# Refining a minibinder against an SMI1/KNR4 family protein

The starting design is a 76-residue minibinder set against an SMI1/KNR4 family protein from Bacillota. Every structure and every effect on binding described here comes from computer prediction, not from measurement.

Target: MEPLFFIRRPNEILDLWGHKPKTLSLYSRKKLSLYEQNDMPYVSDALQRLTGCQISAEALFFSDNGQELYMEFPELAEQYIAIADDGQGDLWLMNLQNGEICFFDHGEWEHPLTELHIDFKKFVQLADLIAQWECFLNTDAQDTSKQEELIWDEMRKLDKELPEKYPFSLK

Starting design: KRTRVERALRKVLYEELGPRQRYVRRAAVEALRKNGYGSDEAIAEVLEVLDAAGLEVSPEQRDRVAERMEAVKRSR

This is the structural model for those sequences.
Amino acid sequence: MEPLFFIRRPNEILDLWGHKPKTLSLYSRKKLSLYEQNDMPYVSDALQRLTGCQISAEALFFSDNGQELYMEFPELAEQYIAIADDGQGDLWLMNLQNGEICFFDHGEWEHPLTELHIDFKKFVQLADLIAQWECFLNTDAQDTSKQEELIWDEMRKLDKELPEKYPFSLK
Amino acid sequence: KRTRVERALRKVLYEELGPRQRYVRRAAVEALRKNGYGSDEAIAEVLEVLDAAGLEVSPEQRDRVAERMEAVKRSR
């Protein structure tokens, strides 16, 4: 019996959500050529297969990876590649030196970055986990407090501090 | 953490103010944050930001933002 919410394997998530690979932009290919972590083959494949895909409400992968970051914060654009947005003008970034994910809040001028301390695979798993939560919410349940704790528990499996750092409420 | 009301209001700004108005959008989001998401004061401050943008924001864009934000508040 499957639990209500569970962490899927990274390649399974690509098979569920991804499309036929699309060529990355020249900008994205140049940024990824600087990325020397062991998960680079997965990152490249995921970005090609998930471009334009909205896995969850705040995880929309897009083909233009970070032009706004370059225009606003050029020193950050040297360190990061934008991999997705939240539909609100903010960016999910991957650190090119260590592969860790940050959230860039474009409306927070002094401290725009929140480091989640998860890698790209775990970010994709997080997006899929939130998609499962969103599917549950479509059942019109009135009291979801126990199911909310199940989602937070699954997030802790990705990183123990992730529930505190995740920028969005579940409801 | 961003509540559903906060996300809905930020989404209105993102959808109505395109890439060419991104600096205006950022200032409007700051106004929401500083004045408390979901308050009448926050929406009023957003509209003042849009009005101060002059020709960058059309009257139609301003009116759509006002209408959609009030609808989000009423649906709470």

The binder meets the target through its N-terminus and first two helices. Its K1 and R2 lie along the target's P167–S169 stretch, with R2 reaching into a cluster of aspartates. Helix 1 crosses the target's G87–G89 loop, while helix 2 runs from E68 and E72 to the H106–W109 loop. Each design is compared with the working design, the best so far, which is initially the starting sequence.

## The aspartate cluster and helix 2

The first design is R2→V/R26→E. The binder's R2 forms salt bridges with the target's D86, D90 and D105 and hydrogen-bonds to Q88, while R26 rests against F73, H106 and W109. The result is a large predicted loss. The binder can no longer be placed reliably, so there are no new contacts to read. Trading two positive charges for one negative probably suits this acidic surface poorly.

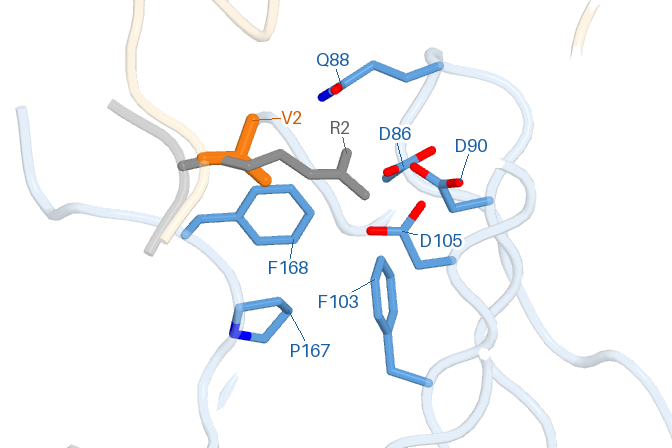
R2→V near the target's D86, D90 and D105, with the old side chain gray, the new one orange and target residues blue. In every panel, a dashed line is a polar contact in that particular model; the text goes by what most predictions agree on, which may be fewer bonds.

R2→N/R33→N replaces the same arginine along with R33, which pairs with the target's E108. This design is predicted to bind far more weakly, again with an uncertain placement. Asparagine is polar, but it likely lacks the reach and charge to stand in for arginine.

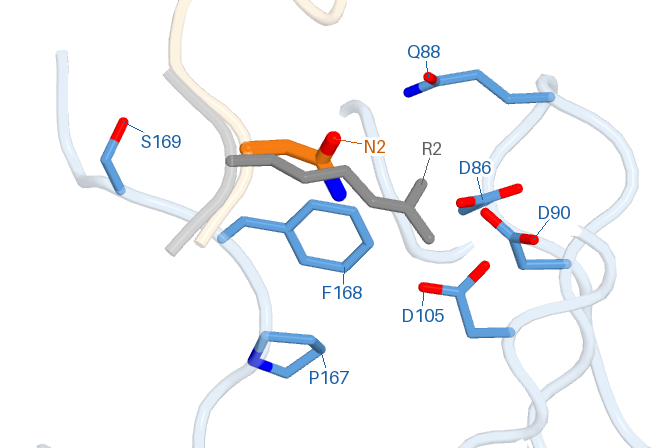
R2→N with the target's D86, Q88, D90 and D105.

## Along the two helices

In R4→L/Y14→Q, the binder's R4 starts out touching the target's K171 and hydrogen-bonding to the L170 backbone, and Y14 covers G87–G89. The pair is predicted to weaken binding. L4 keeps only the K171 contact, while Q14 stays on the loop and adds a hydrogen bond to the G89 backbone. Losing R4's hydrogen bond or Y14's broad ring could be responsible.

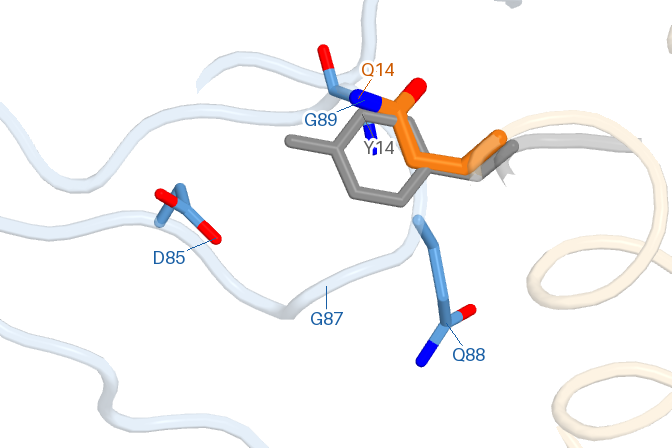
Y14→Q beside the target's G87, Q88 and G89.

K11→R changes a lysine that only grazes the target's G87 and Q88. Predicted binding is about the same, and the edit is not kept. R11 gains a salt bridge with E58 and lies against Q88, but the binder's E30 loses contact with W109, which may offset the gain.

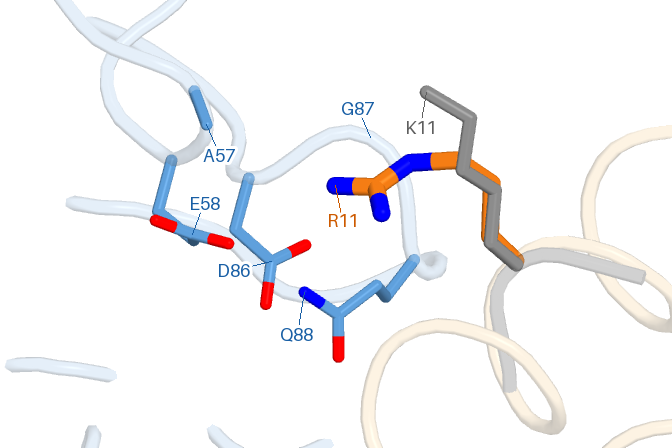
K11→R near the target's E58 and Q88.

E30→K reverses the charge of a residue that touches and hydrogen-bonds to the target's W109. The edit is predicted to be harmless, with no gain to carry forward. K30 hardly reaches the tryptophan, suggesting that this contact contributes little.

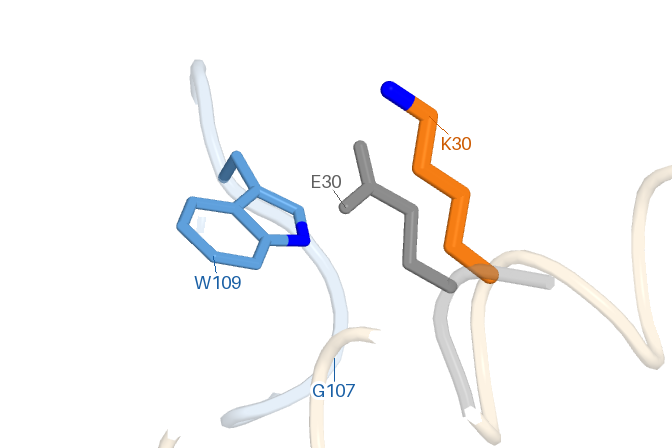
E30→K next to the target's G107 and W109.

Y14→L/R22→H alters the tyrosine over the target's G87–G89 and an arginine paired with E72. Binding is expected to be essentially unchanged, and neither edit is kept. L14 covers the same loop, while H22 rests on E72 and hydrogen-bonds to its backbone. Neither the tyrosine ring nor the salt bridge seems indispensable, although opposing effects could cancel.

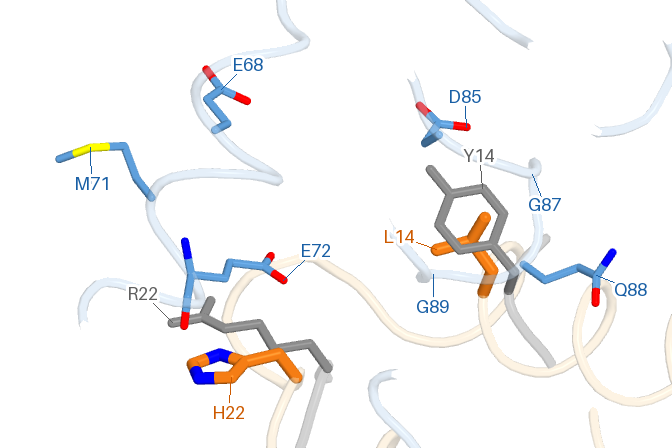
Y14→L and R22→H with the target's G87–G89 and E72.

## The N-terminus and the aspartates' neighbors

K1→F/R2→M replaces R2 at the aspartates together with K1, which touches the target's W152 and P167–S169 and hydrogen-bonds to the backbones of P163 and Y166. This is expected to be a much weaker binder. F1 touches only Y166. M2 keeps the backbone hydrogen bonds to P167 and S169 and lies against F103 and F168, but forms no salt bridges. Nonpolar contact apparently cannot replace the lost polar network.

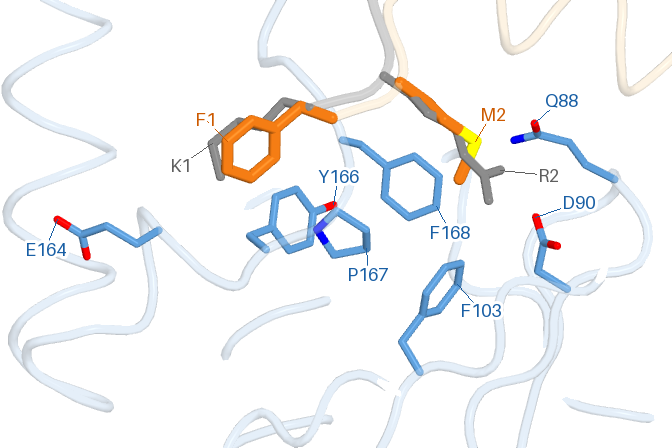
K1→F and R2→M among the target's D90, F103, Y166 and F168.

R26→L edits the arginine that touches the target's F73, H106 and W109 and hydrogen-bonds to the H106 backbone. The prediction scarcely moves, so the working design keeps R26. Leucine contacts only H106, which suggests that the arginine's wider reach is dispensable.

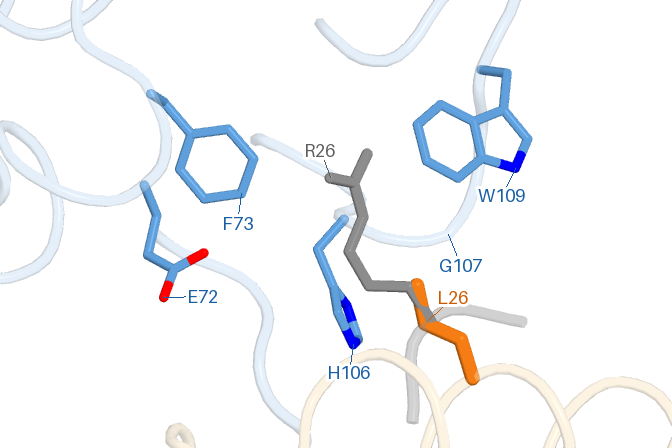
R26→L near the target's F73, H106 and W109.

R2→L/R10→E changes two arginines that both pair with the target's D90 and D105. A large loss is predicted, and the model finds no dependable binding position. Leucine cannot balance the aspartates' charge, and glutamate would probably repel them.

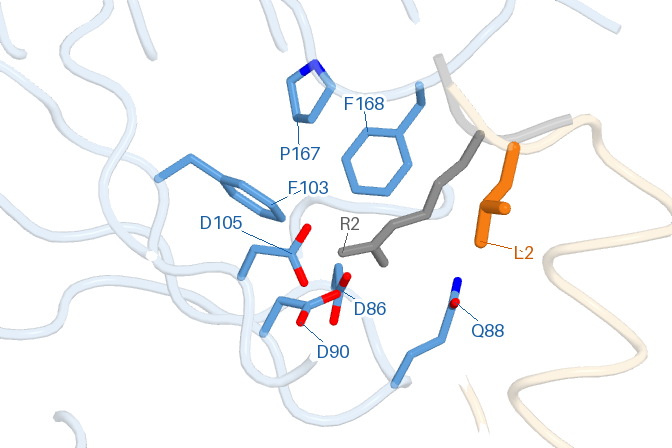
R2→L facing the target's D86, D90 and D105.

K1→L alters only the first residue, with its hydrogen bonds to the target's P163 and Y166 backbones. The edit is predicted to be harmful. L1 touches just F168 and S169, and a few contacts elsewhere lapse. Lysine's long chain and terminal amine likely matter because they can reach backbone carbonyls, to which a leucine side chain offers nothing.

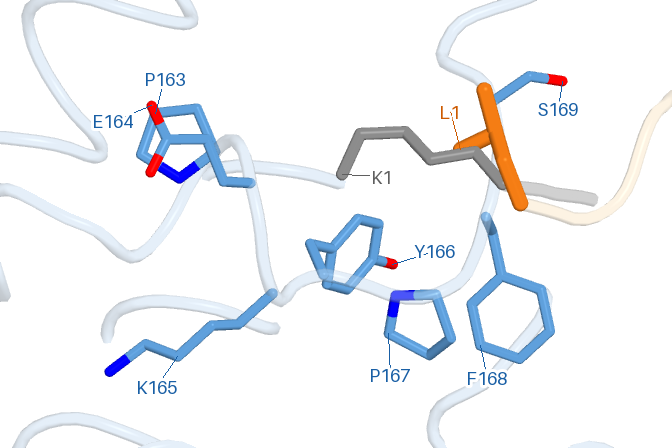
K1→L along the target's P163–S169 stretch.

## From E72 to the H106 loop

R22→V replaces the arginine that forms a salt bridge with the target's E72. It is predicted to bind more tightly and becomes the working design. V22 simply rests against E72. An exposed salt bridge often gains little over contact with water, and a compact side chain may let helix 2 sit more comfortably.

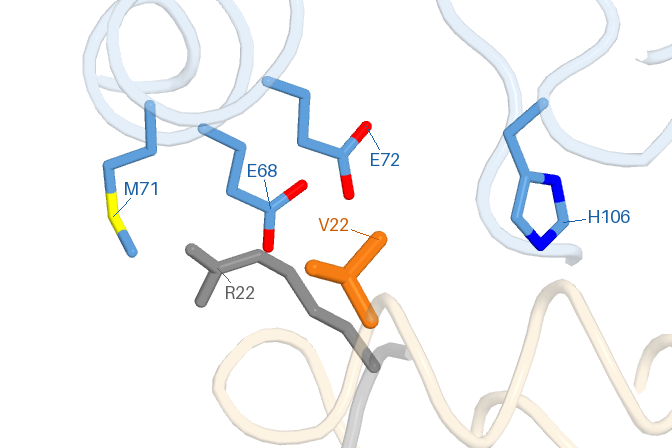
R22→V near the target's E68 and E72.

Next comes R10→Y/R33→K. The binder's R10 touches the target's Q88 and pairs with D90 and D105, while R33 now only brushes G107 and E108. Together the edits give a predicted gain, and both are carried forward. Y10 lies against Q88 and H106, and K33 forms a salt bridge with E108 and a hydrogen bond to the G107 backbone. Either could explain the gain, but with R2 present the aspartates seem not to need a second arginine.

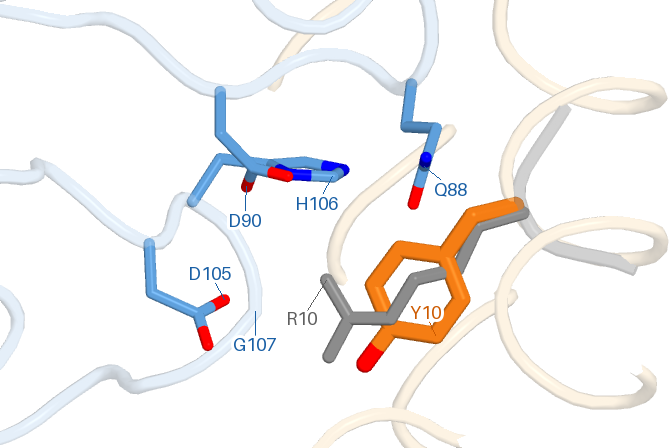
R10→Y among the target's Q88, D90, D105 and H106.

K11→R/V29→I changes two residues with only glancing contacts, K11 at the target's G87 and Q88 and V29 at H106 and G107. The pair is predicted to strengthen binding and joins the working design. R11 again reaches E58 and Q88, I29 settles against H106 and G107, and the binder's Y14 gains a hydrogen bond to the N65 backbone. Since K11→R alone made no difference earlier, the extra bulk of I29 may be responsible, but the surrounding sequence has changed too.

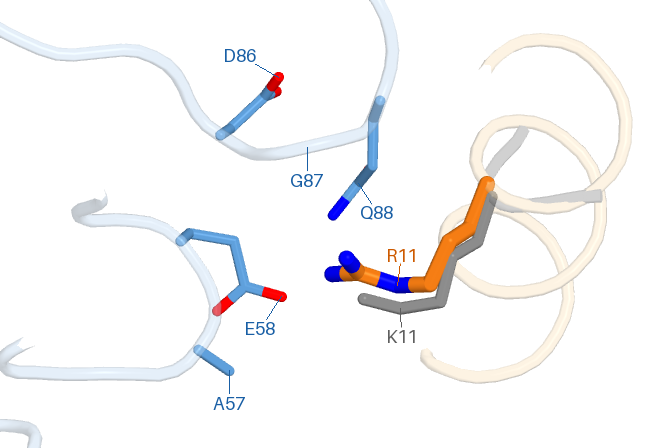
K11→R with the target's E58, G87 and Q88.

## Across the acidic patches

R2→F/V49→I edits the arginine among the target's aspartates and a helix 3 valine with no consistent target contact. The design is predicted to bind far more weakly. F2 touches F103, D105 and F168 and keeps its backbone hydrogen bonds, while I49 remains off the interface. The missing salt bridges are the likely cause, though an effect on the binder's fold cannot be excluded.

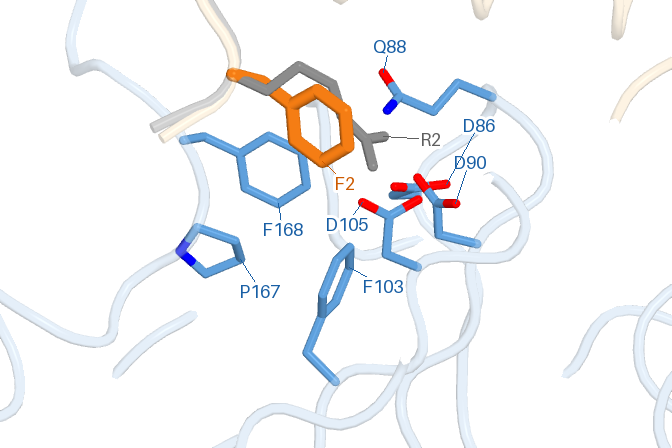
R2→F among the target's D86, D90, F103, D105 and F168.

V22→Y enlarges a valine that now touches the target's E72 and F73. A weaker binder is expected. Y22 contacts H106 instead, the binder's P19 leaves E68 and L69, and Y14 loses its bond to N65. As with arginine, a large side chain here may keep this end of helix 2 from settling close.

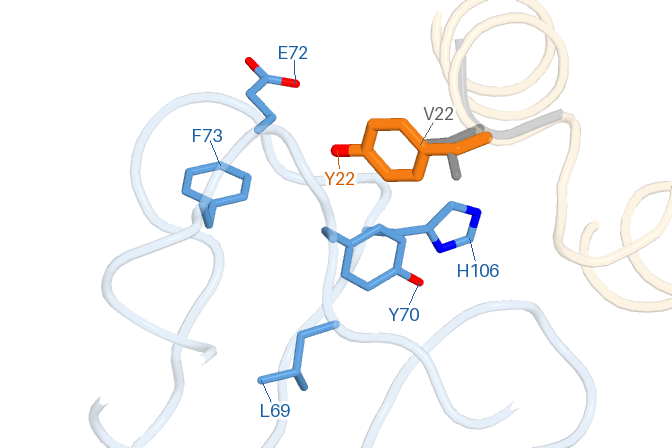
V22→Y near the target's E72, F73 and H106.

In R2→I/R4→Y, the binder's R2 starts with its three salt bridges and R4 lies against the target's K171. The edits are predicted to be very harmful. Y4 still touches K171, and I2 retains its backbone hydrogen bonds and F168 contact. Once more, the unpaired aspartates are the most plausible explanation.

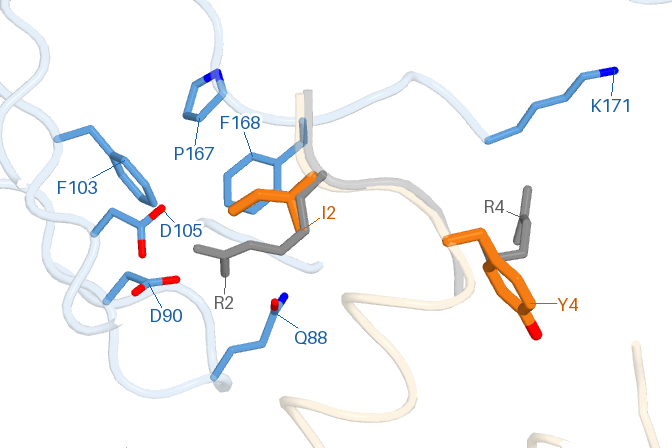
R2→I and R4→Y with the target's D90, D105, F168 and K171.

R11→K/R20→S changes R11, paired with the target's E58, and R20, which now pairs with E68 and touches E72. The outcome is a predicted loss, and neither edit is kept. Both new side chains make only faint contact, and the binder's P19 again leaves E68 and L69. Two salt bridges disappear together, so their separate worth is unknown.

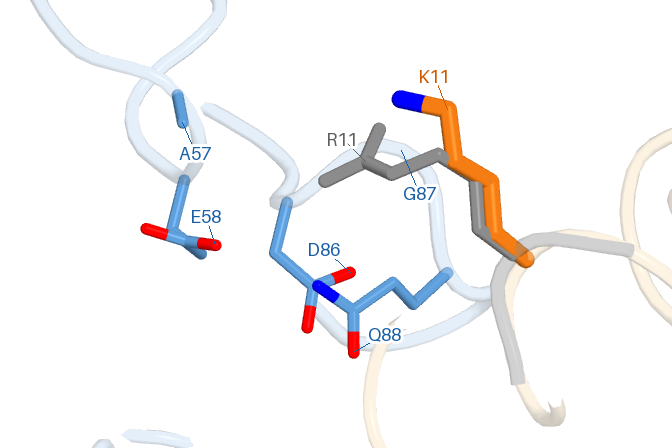
R11→K near the target's E58 and Q88.

## What this target wants from a binder

The best design carries R10→Y/K11→R/R22→V/V29→I/R33→K. It is predicted to bind far more tightly than the starting design, with a confidently modelled interface.

Final design: KRTRVERALYRVLYEELGPRQVYVRRAAIEALKKNGYGSDEAIAEVLEVLDAAGLEVSPEQRDRVAERMEAVKRSR

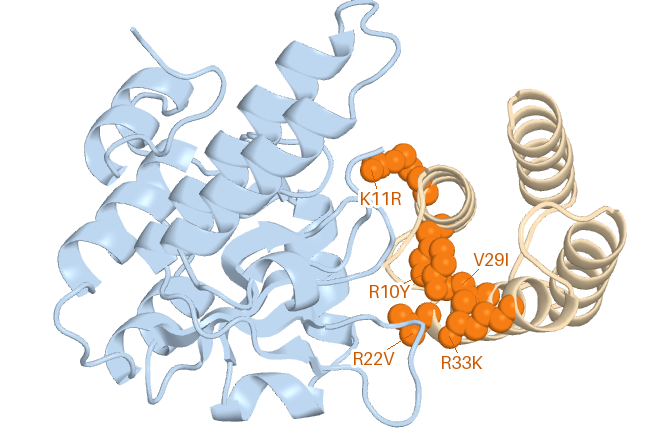
The final complex, with the target pale blue, the binder pale orange and the side chains that differ from the start as orange spheres.

Above all, the predictions favor arginine at binder position 2, facing the target's D86, D90 and D105. It is never edited alone, but every design that replaces it shows a large predicted loss. Lysine at position 1 is preferred to leucine, probably for its hydrogen bonds to the target's backbone.

Along the helices, the predictions favor a compact valine at 22 and, as pairs, Y10 with K33 and R11 with I29. These combine close packing around the target's Q88, H106 and G107 with positive charges that reach E58 and E108. The binder's R7 also pairs with E58, though it is untested. Positions 26 and 30 tolerate the substitutions tried, and leucine appears acceptable at 14.

The changes to avoid, by these predictions, are uncharged residues at the first two positions, a bulky side chain at 22, L4 combined with Q14, and giving up R11 and R20 together. Although this surface is acidic, positive charge seems to help only in particular places, and elsewhere a well-fitting neutral side chain can do better.